An antibody against a bacterial protein adenylyltransferase

A leucine on a loop between two helices marks this site on a bacterial protein adenylyltransferase, a greasy spot among lysines and acidic residues. The binder is an antibody Fv, numbered sequentially along each chain. All structures and outcomes here come from a structural model: they are plausible predictions that no experiment has checked.

Target: MRYIDQLIADFKKILKDNKKILAEKLAEILDNVNYLHPFREGNGRTQREFLRLLALEKGLTLNLNPPDNESVYERYMKGTIESDVKTLTELIFELINRNEK

Starting binder: VH: EVQLVESGGGLVQPGGSLRLSCATSGFTFEEYSMSWVRQPPGKALEWLGFIYNKKDGGTTEYSASVKGRFSISRDNSQSILYLQMNTLRAEDSATYYCARNDSDLQTFDYWGQGTSVTVSS VL: DIVMTQSPSSLAVSAGEKVTMSCKSSQSLYATLTKENLLAWYQQKPGQSPKLLIYWASKRDSGVPDRFTGSGSGTDFTLTINGVQAEDLAVYYCKQDYLLFTFGGGTKLELK

Co-folded model of the target and the binder:
């Protein structure tokens, strides 16, 4: 079993209430997917759609390229290029949490 | 005062079915996720499954040991949690507990007293 | 799945002694954003249902005496009872709360 398959299986075991853990796991998944298929090879839209669907499975809205906020896309790009999982985690949590309550 | 009271345990033959109930009071039941846990005589606790609160859709998660054989449901209007156990085996003999999940603590904060299930021919 | 291993399986001590027991997880329970470890300890006295003692590895639940201390991080956790009393006769379970829920096998505390 590939490591990415284990990360996805683990994600499915995280409770919907645990948004901070969900964000961490989504960031790890993004980082590992990009390692296998680097963002610079034109895979960015597919990677973002994959993450969006995973988040949706937990009732979360995740958009890493919102049309009205280039700063989000730039942080996502930089975190992905640098393999900076901590920064990606913080970004993803901000995005999924701002639609909360 | 939070109270959880399990019932429906008893003696059942292998291959049989049994439905357990957990009557709850002292809190707004629909706002809490709930778990079932079992403990065979003299053995360790084993988490069996979890059902989400109403806000999170009331969907379920199961341990591999019971997936496909057990199902969890809830009646939010009556504040009752259920465990339907099918295709029972001798190794399912245990005390069965319901437990309330506190989403802020991310753990179980209240437990029932348990109900005993014996699967024997 | 996360495997939880408790040791020893049982121990006997005299009242007033310090007791430590171990809980190890097969993978880290540390949540980066909260900086907390998602591990709980439960006490089960004979004939009773379990009772929450410790959450997030080190936080005592309301009403739990100060003699109970949880410590550790990542994959290695310890429950300490500083000055064991007769009422502490129980089985102690750790539980990981990171990926669904898994209990350890328990540590039985007996008094000499």
């Amino acid at each position: 079993m590939r490591y990415i398959d284990q990360l996805i299986a683990d994600f499915k075991k995280i409770l919907k209430d645990n948004k901070k853990i969900l964000a961490e796991k989504l960031a790890e998944i993004l980082d590992n997917v990009n390692y296998l298929h680097p963002f610079r090879e034109g895979n960015g839209r597919t990677q973002r759609e994959f993450l969006r669907l995973l988040a949706l499975e937990k009732g979360l809205t995740l958009n890493l390229n919102p049309p009205d906020n280039e700063s989000v896309y730039e942080r996502y790009m930089k975190g992905t290029i640098e393999s900076d999982v901590k920064t990606l985690t913080e970004l993803i949590f901000e995005l999924i949490n701002r639609n909360e309550k | 005062e939070v109270q959880l009271v399990e019932s429906g345990g008893g003696l059942v033959q292998p291959g049989g079915s049994l439905r357990l109930s957990c009557a709850t009071s002292g809190f707004t039941f629909e706002e809490y996720s709930m778990s079932w846990v079992r403990q065979p005589p003299g053995k360790a606790l084993e988490w069996l499954g979890f059902i989400y609160n109403k806000k999170d859709g009331g969907t379920t998660e199961y341990s591999a040991s019971v997936k496909g054989r057990f199902s969890i449901s809830r009646d939010n209007s009556q504040s009752i949690l259920y465990l339907q156990m099918n295709t029972l085996r001798a190794e399912d003999s245990a005390t069965y507990y319901c437990a309330r999940n506190d989403s802020d603590l991310q753990t179980f904060d209240y437990w029932g007293q348990g109900t005993s299930v014996t699967v024997s021919s | 799945d996360i495997v939880m291993t408790q040791s020893p399986s049982s121990l006997a001590v005299s009242a007033g002694e310090k007791v430590t027991m171990s809980c190890k997880s097969s993978q880290s329970l540390y949540a980066t954003l909260t900086k907390e470890n998602l591990l709980a300890w439960y006490q089960q006295k004979p004939g009773q249902s379990p009772k929450l003692l410790i959450y997030w590895a080190s936080k005592r639940d309301s009403g739990v005496p100060d003699r109970f201390t949880g410590s550790g991080s990542g994959t290695d956790f310890t429950l300490t009872i500083n000055g064991v009393q007769a009422e502490d006769l129980a089985v102690y379970y750790c539980k990981q709360d990171y990926l669904l829920f898994t209990f350890g096998g328990g540590t039985k505390l007996e008094l000499k």

That leucine is target Leu15. Each step makes substitutions in the baseline, the best design so far, and is compared with it.

1. Problem: Light-chain Asp97 grazes target Asn18, and light-chain Leu99 rests on target Asp10 and Ile14. What follows from light-chain p.Asp97Ser + p.Leu99Tyr? Solution: Predicted affinity is far lower, and the baseline stays. The model cannot place the antibody reliably. Tyrosine may be too bulky beside target Ile14, but either substitution could be responsible.

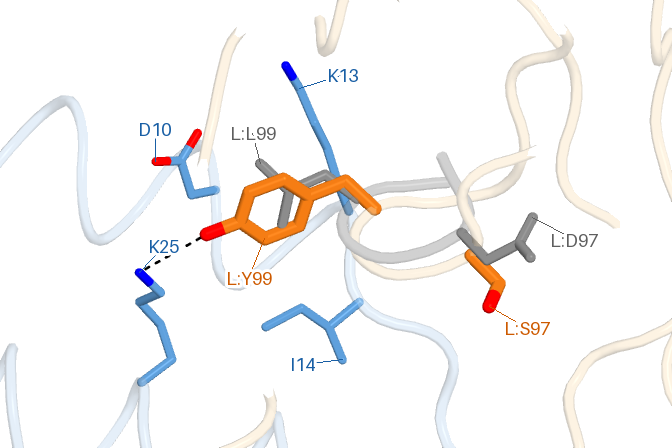
Light-chain p.Asp97Ser + p.Leu99Tyr near target Asp10, Lys13 and Ile14, with old side chains gray, new ones orange and target residues blue. These views use one predicted model apiece and draw its polar contacts as dashes; a bond that most other predictions lack is treated as absent in the text.

2. Problem: Heavy-chain Gln106 hydrogen-bonds to target Asn18, while light-chain Leu100 lies against target Lys13, their backbones hydrogen-bonded. How does heavy-chain p.Gln106Tyr + light-chain p.Leu100Asp fare? Solution: The calculation strongly disfavors the pair, which is dropped. No dependable pose emerges. A ring might crowd target Asn18, or aspartate might cover the lysine's hydrocarbon stem poorly despite its complementary charge.

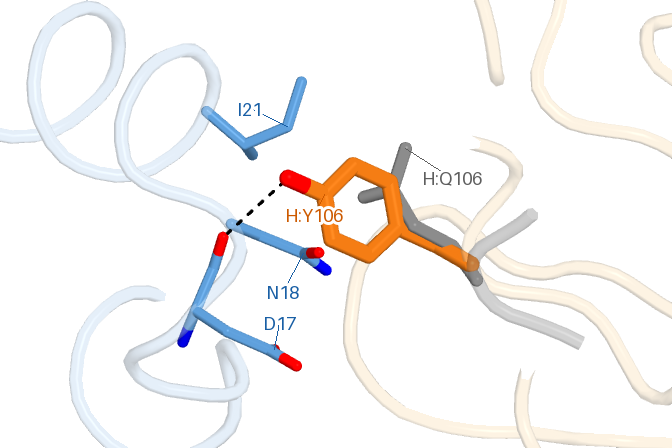
Heavy-chain p.Gln106Tyr beside target Asp17, Asn18 and Ile21.

3. Problem: Heavy-chain Thr59 only brushes target Lys16, and light-chain Leu99 contacts target Asp10 and Ile14. What does heavy-chain p.Thr59Glu + light-chain p.Leu99Met do? Solution: Predicted affinity is about the same, so the baseline stands. The glutamate forms a salt bridge with target Lys16, while methionine keeps target Asp10 but loses Ile14. Gain and loss may cancel, or both may be small.

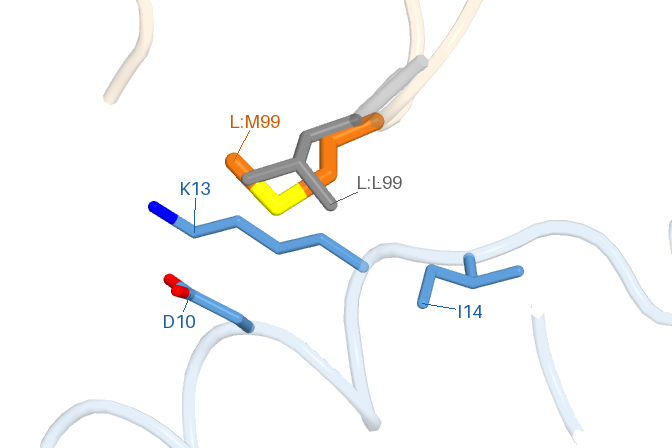
Light-chain p.Leu99Met with target Asp10, Lys13 and Ile14.

4. Problem: Light-chain Phe101, in CDR-L3, presses on target Leu15. What happens with light-chain p.Phe101Ile? Solution: Predicted affinity is lower, and phenylalanine stays. Isoleucine still reaches target Leu15, and new contacts appear elsewhere, including a hydrogen bond from heavy-chain Thr59 to target Lys16. They do not compensate, perhaps because a broad ring covers the leucine better than a branched side chain.

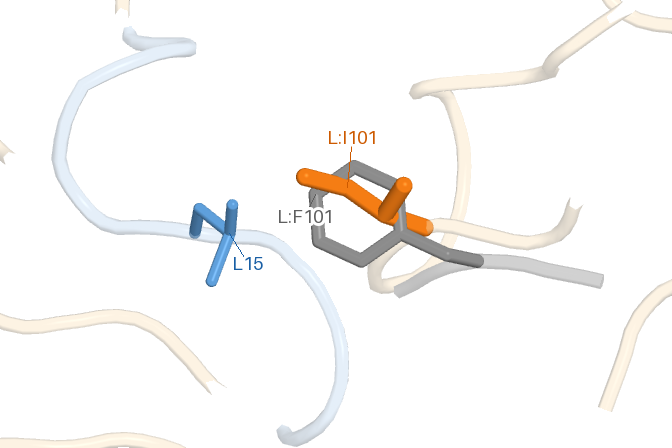
Light-chain p.Phe101Ile next to target Leu15.

5. Problem: In CDR-H2, heavy-chain Tyr52 lies against target Leu15 and Lys16 and hydrogen-bonds to the latter's backbone, while heavy-chain Thr59 skims that lysine. Where does heavy-chain p.Tyr52Val + p.Thr59Val lead? Solution: To far lower predicted affinity, leaving the baseline in place. The binding position becomes uncertain. Both hydroxyls are gone, and losing the tyrosine's reach and hydrogen bond is the likelier cause.

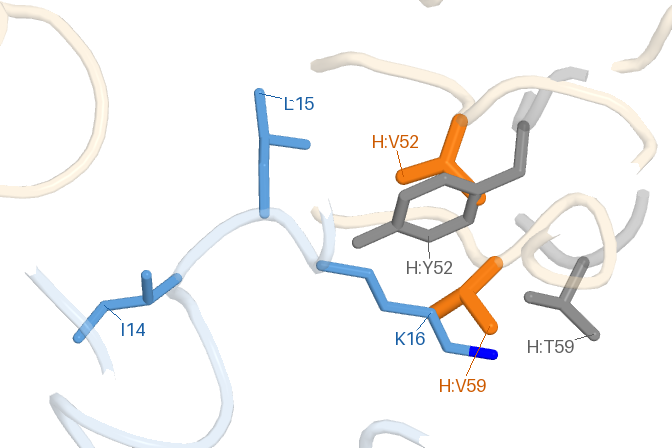
Heavy-chain p.Tyr52Val + p.Thr59Val by target Ile14, Leu15 and Lys16.

6. Problem: Light-chain Tyr98 covers target Ile21 and hydrogen-bonds to target Glu24; light-chain Leu100 meets target Lys13. What is the effect of light-chain p.Tyr98Phe + p.Leu100Met? Solution: The calculation has no real preference, and the baseline is retained. Phenylalanine still covers target Ile21, and methionine preserves both the packing and the backbone bond with target Lys13. The tyrosine hydroxyl seems dispensable, though a new backbone bond from light-chain Thr32 to target Glu24 may offset its loss.

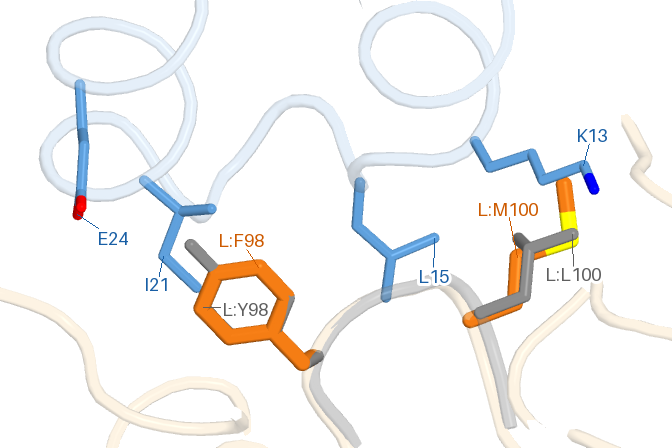
Light-chain p.Tyr98Phe + p.Leu100Met among target Lys13, Leu15, Ile21 and Glu24.

7. Problem: Light-chain Leu99 sits against target Asp10 and Ile14. How does light-chain p.Leu99Ala compare? Solution: It is heavily disfavored by the calculation, so leucine remains. The model finds no trustworthy arrangement. Alanine is probably too short to reach the target helix and Ile14. Since methionine was tolerated in step 3, a medium-sized hydrophobic side chain seems to suit this position.

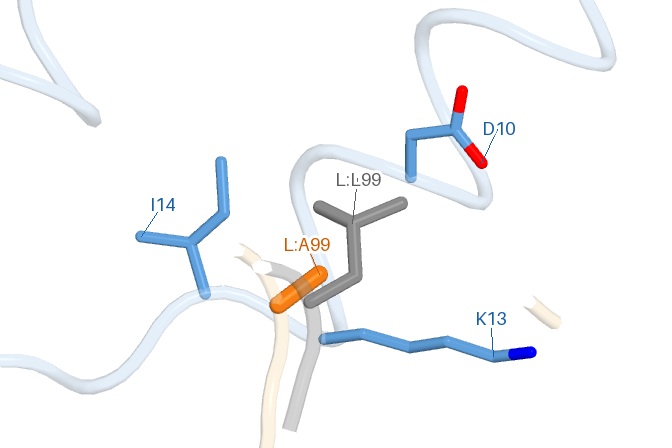
Light-chain p.Leu99Ala facing target Asp10, Lys13 and Ile14.

8. Problem: Heavy-chain Tyr52 holds target Leu15 and Lys16, and light-chain Asp97 lies at the edge of target Asn18. What comes of heavy-chain p.Tyr52Trp + light-chain p.Asp97Glu? Solution: Predicted affinity is much lower, and neither is kept. The complex has no reliable pose. Tryptophan is aromatic but cannot reproduce the tyrosine hydroxyl, which may matter; the longer acid could also interfere.

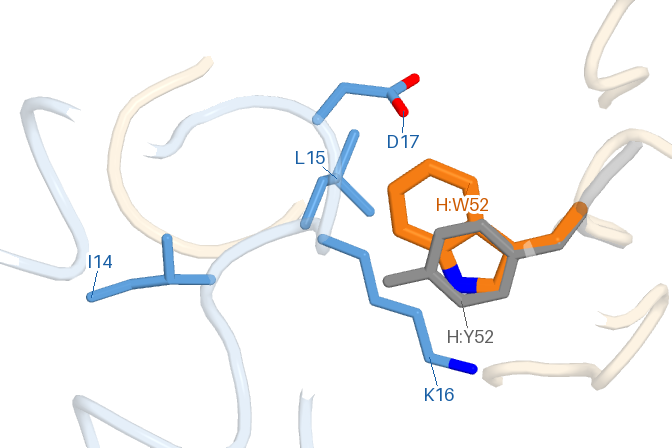
Heavy-chain p.Tyr52Trp, laid onto the baseline's pose, with target Leu15, Lys16 and Asp17.

9. Problem: Heavy-chain Asp56 touches target Lys16 and bonds to it through its own backbone, but lies near the like-charged target Asp17. Heavy-chain Tyr52 also bonds to that lysine. What about heavy-chain p.Tyr52Leu + p.Asp56Trp? Solution: The calculation strongly disfavors it, and the baseline holds. Placement is uncertain, so any relief of repulsion cannot be seen. Each replacement of heavy-chain Tyr52 has fared badly, suggesting that it matters, although none came alone.

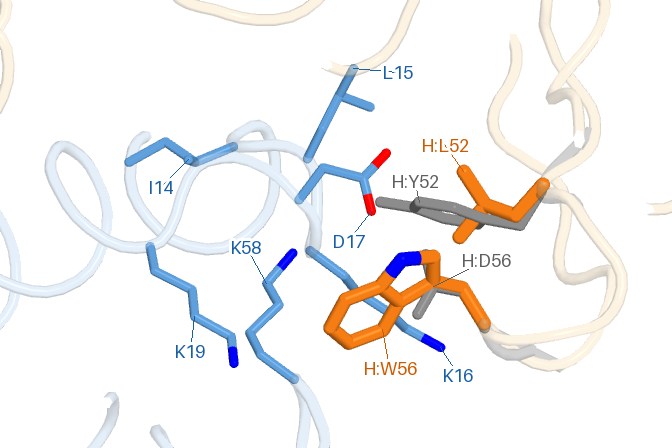
Heavy-chain p.Tyr52Leu + p.Asp56Trp, laid onto the baseline's pose, near target Leu15, Lys16 and Asp17.

10. Problem: Heavy-chain Phe50 leans on target Leu15, and heavy-chain Gln106 both touches and hydrogen-bonds to target Asn18. How does heavy-chain p.Phe50Trp + p.Gln106Ser turn out? Solution: Predicted affinity is lower, and the pair is set aside. Tryptophan still meets target Leu15, while serine keeps a hydrogen bond to target Asn18 without packing against it. That thinner contact or the larger ring could be the cost.

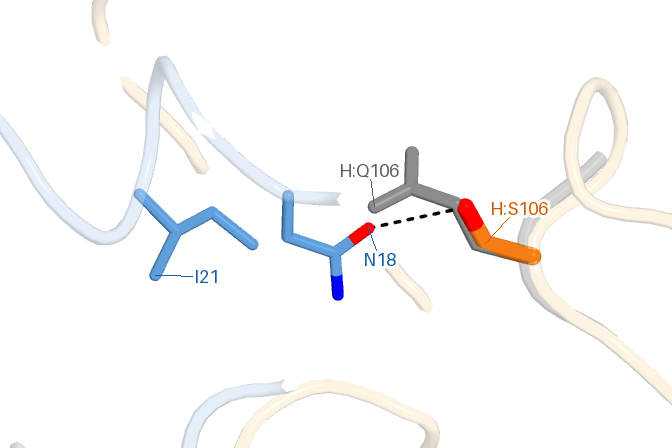
Heavy-chain p.Gln106Ser beside target Asn18 and Ile21.

11. Problem: Light-chain Tyr30, in CDR-L1, makes only glancing contact with target Glu24. What does light-chain p.Tyr30Val bring? Solution: Predicted affinity is higher, and this becomes the baseline. Valine itself hardly touches the target, but its neighbors gain: light-chain Thr32 bonds through its backbone to target Glu24, light-chain Leu33 reaches target Glu90, and light-chain Glu36 forms a salt bridge with target Lys20. Light-chain Tyr98 loses its bond to target Glu24. The smaller residue probably lets the loop settle differently.

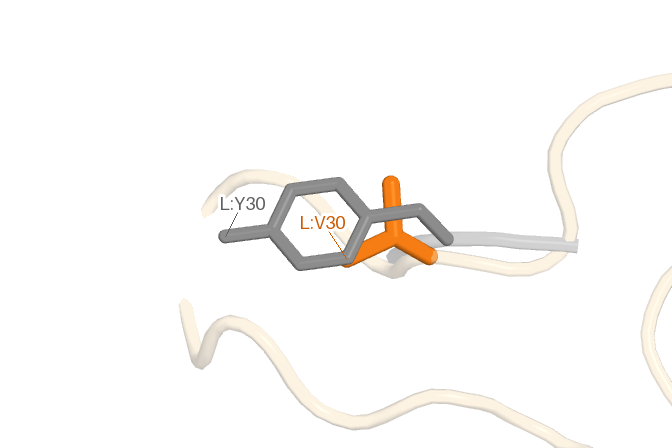
Light-chain p.Tyr30Val, with no target residue close enough to be drawn.

12. Problem: Heavy-chain Asp56 lies on target Lys16 near target Asp17, and heavy-chain Gln106 now just grazes target Asn18. What results from heavy-chain p.Asp56Lys + p.Gln106Gly? Solution: Far lower predicted affinity, so the step 11 baseline continues. No convincing pose is found. A lysine could attract target Asp17 yet repel target Lys16, and glycine may loosen CDR-H3; the two effects cannot be separated.

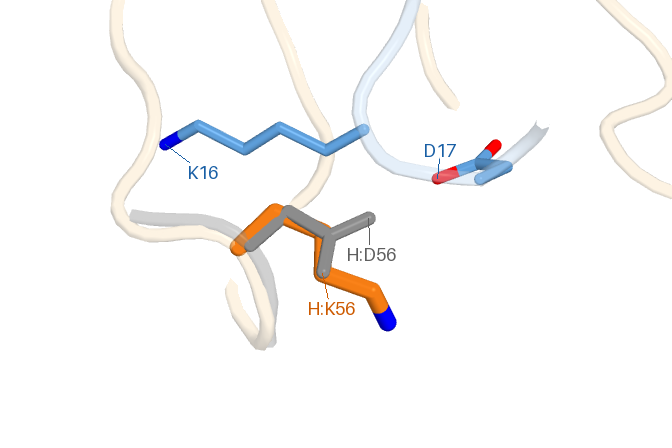
Heavy-chain p.Asp56Lys, laid onto the baseline's pose, with target Lys16 and Asp17.

13. Problem: Light-chain Tyr98 rests on target Ile21. How is light-chain p.Tyr98Gln received? Solution: The calculation disfavors it by a wide margin, and tyrosine stays. The model no longer docks the antibody with confidence. Given that phenylalanine was tolerated in step 6, the ring appears to be what counts, offering target Ile21 a flat nonpolar surface that glutamine lacks.

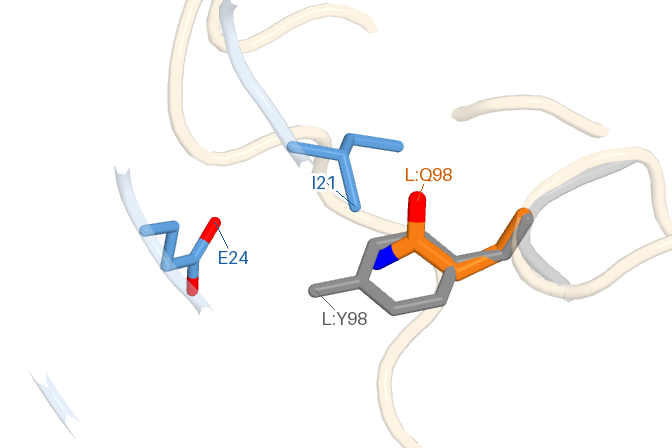
Light-chain p.Tyr98Gln, laid onto the baseline's pose, near target Ile21 and Glu24.

14. Problem: Heavy-chain Asp56 contacts target Lys16 with its charge close to target Asp17, and light-chain Leu38 touches target Ile21. What does heavy-chain p.Asp56His + light-chain p.Leu38Phe yield? Solution: The pair is favored by the calculation and joins the baseline. Histidine lies against target Lys16 and Asp17 and hydrogen-bonds to the latter. Phenylalanine spans target Asn18 and Ile21, while light-chain Leu33 leaves target Lys20. Replacing repulsion with a hydrogen bond and widening the packing could both contribute.

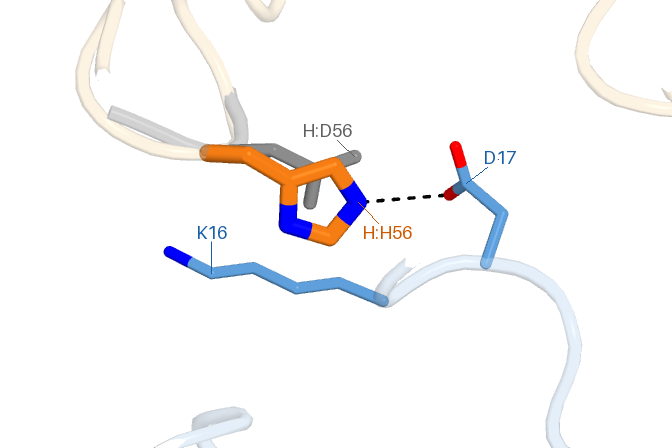
Heavy-chain p.Asp56His against target Lys16 and Asp17.

15. Problem: Heavy-chain Gln106 lies against target Asn18, while light-chain Asp97 has no steady contact with the target. What is the result of heavy-chain p.Gln106Asn + light-chain p.Asp97Ala? Solution: Predicted affinity is higher, and both are carried forward. Asparagine hydrogen-bonds to target Asn18, which alanine merely brushes. Heavy-chain Ser103 gains a bond to target Asp17, and heavy-chain Tyr52 slips off target Leu15. The shorter amide may fit better, or removing an unpaired charge may help; neither is tested alone.

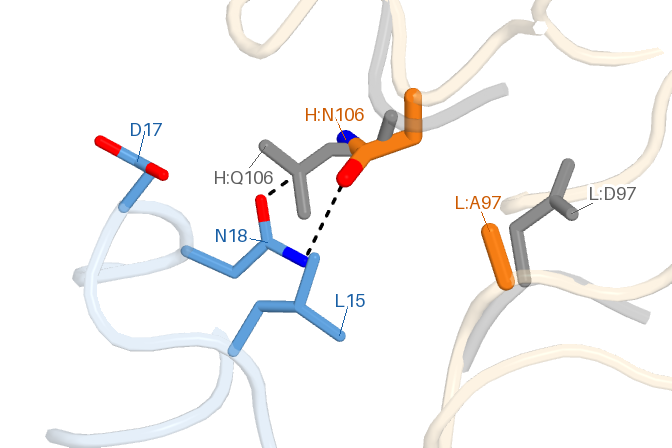
Heavy-chain p.Gln106Asn + light-chain p.Asp97Ala around target Leu15, Asp17 and Asn18.

16. Problem: Heavy-chain Thr59 skims target Lys16, and light-chain Ala31 lightly touches target Lys20, Ile21 and Glu24. How does heavy-chain p.Thr59Ser + light-chain p.Ala31Met do? Solution: The calculation disfavors it, and the baseline is unchanged. Serine bonds to target Lys16, and methionine packs against target Lys20 and Glu24. However, light-chain Thr32 loses its packing on target Glu24, light-chain Leu33 trades target Phe93 for Lys86, and light-chain Phe38 leaves target Asn18. Methionine may be displacing CDR-L1.

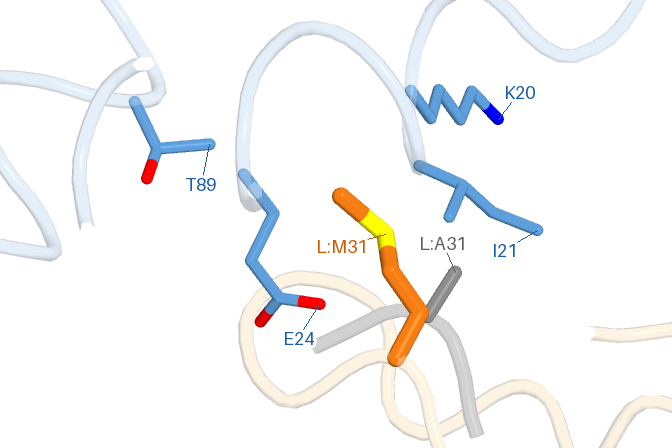
Light-chain p.Ala31Met among target Lys20, Ile21 and Glu24.

17. Problem: Light-chain Phe38 covers target Asn18 and Ile21, and light-chain Phe101 covers target Leu15. What happens with light-chain p.Phe38Ile + p.Phe101Lys? Solution: Predicted affinity is far lower, and both rings stay. Isoleucine scarcely reaches target Ile21, lysine scarcely reaches target Leu15, and heavy-chain His56 loses its bond to target Asp17. Minor gains elsewhere apparently cannot make up for thinner cover over both hydrophobic residues.

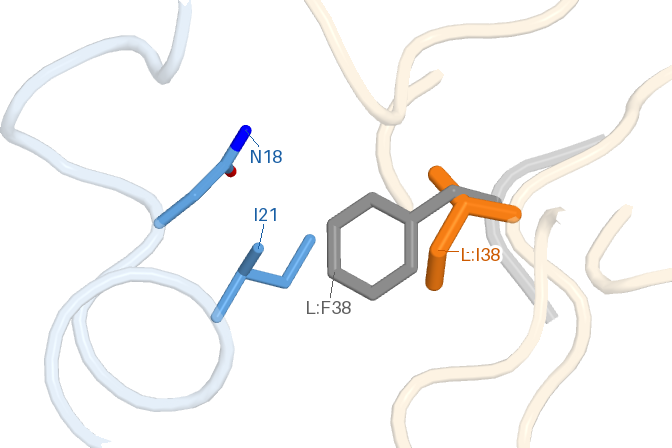
Light-chain p.Phe38Ile beside target Asn18 and Ile21.

The best design is the step 15 baseline, combining heavy-chain p.Asp56His + p.Gln106Asn with light-chain p.Tyr30Val + p.Leu38Phe + p.Asp97Ala. Its predicted affinity is far higher than the starting binder's, and its interface is modelled with confidence.

Final binder: VH: EVQLVESGGGLVQPGGSLRLSCATSGFTFEEYSMSWVRQPPGKALEWLGFIYNKKHGGTTEYSASVKGRFSISRDNSQSILYLQMNTLRAEDSATYYCARNDSDLNTFDYWGQGTSVTVSS VL: DIVMTQSPSSLAVSAGEKVTMSCKSSQSLVATLTKENFLAWYQQKPGQSPKLLIYWASKRDSGVPDRFTGSGSGTDFTLTINGVQAEDLAVYYCKQAYLLFTFGGGTKLELK

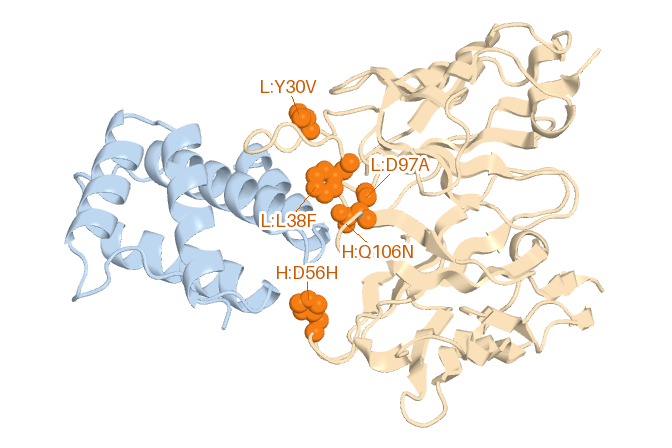
The final complex, with the target pale blue, the binder pale orange and side chains that differ from the start as orange spheres.

The predictions favor aromatic cover for the target's hydrophobic residues: heavy-chain Phe50 and light-chain Phe101 on target Leu15, and light-chain Phe38 and a ring at light-chain 98 on target Ile21. Medium-sized hydrophobic side chains suit light-chain 99 and 100, along target Asp10, Lys13 and Ile14.

On the target's polar loop, they favor hydrogen-bonding partners: heavy-chain Tyr52 for the Lys16 backbone, heavy-chain His56 for Asp17 and heavy-chain Asn106 for Asn18, though the evidence comes from paired substitutions. Valine at light-chain 30 seems to help CDR-L1 engage target Lys20 and Glu24.

They disfavor removing the ring at light-chain 98 or 101 and shrinking light-chain 99 to alanine. Less certainly, they warn against replacing heavy-chain Tyr52 or adding bulk at light-chain 31. New bonds from heavy-chain 59 to target Lys16 never accompany a predicted gain, so an added contact is best judged together with what its neighbors lose.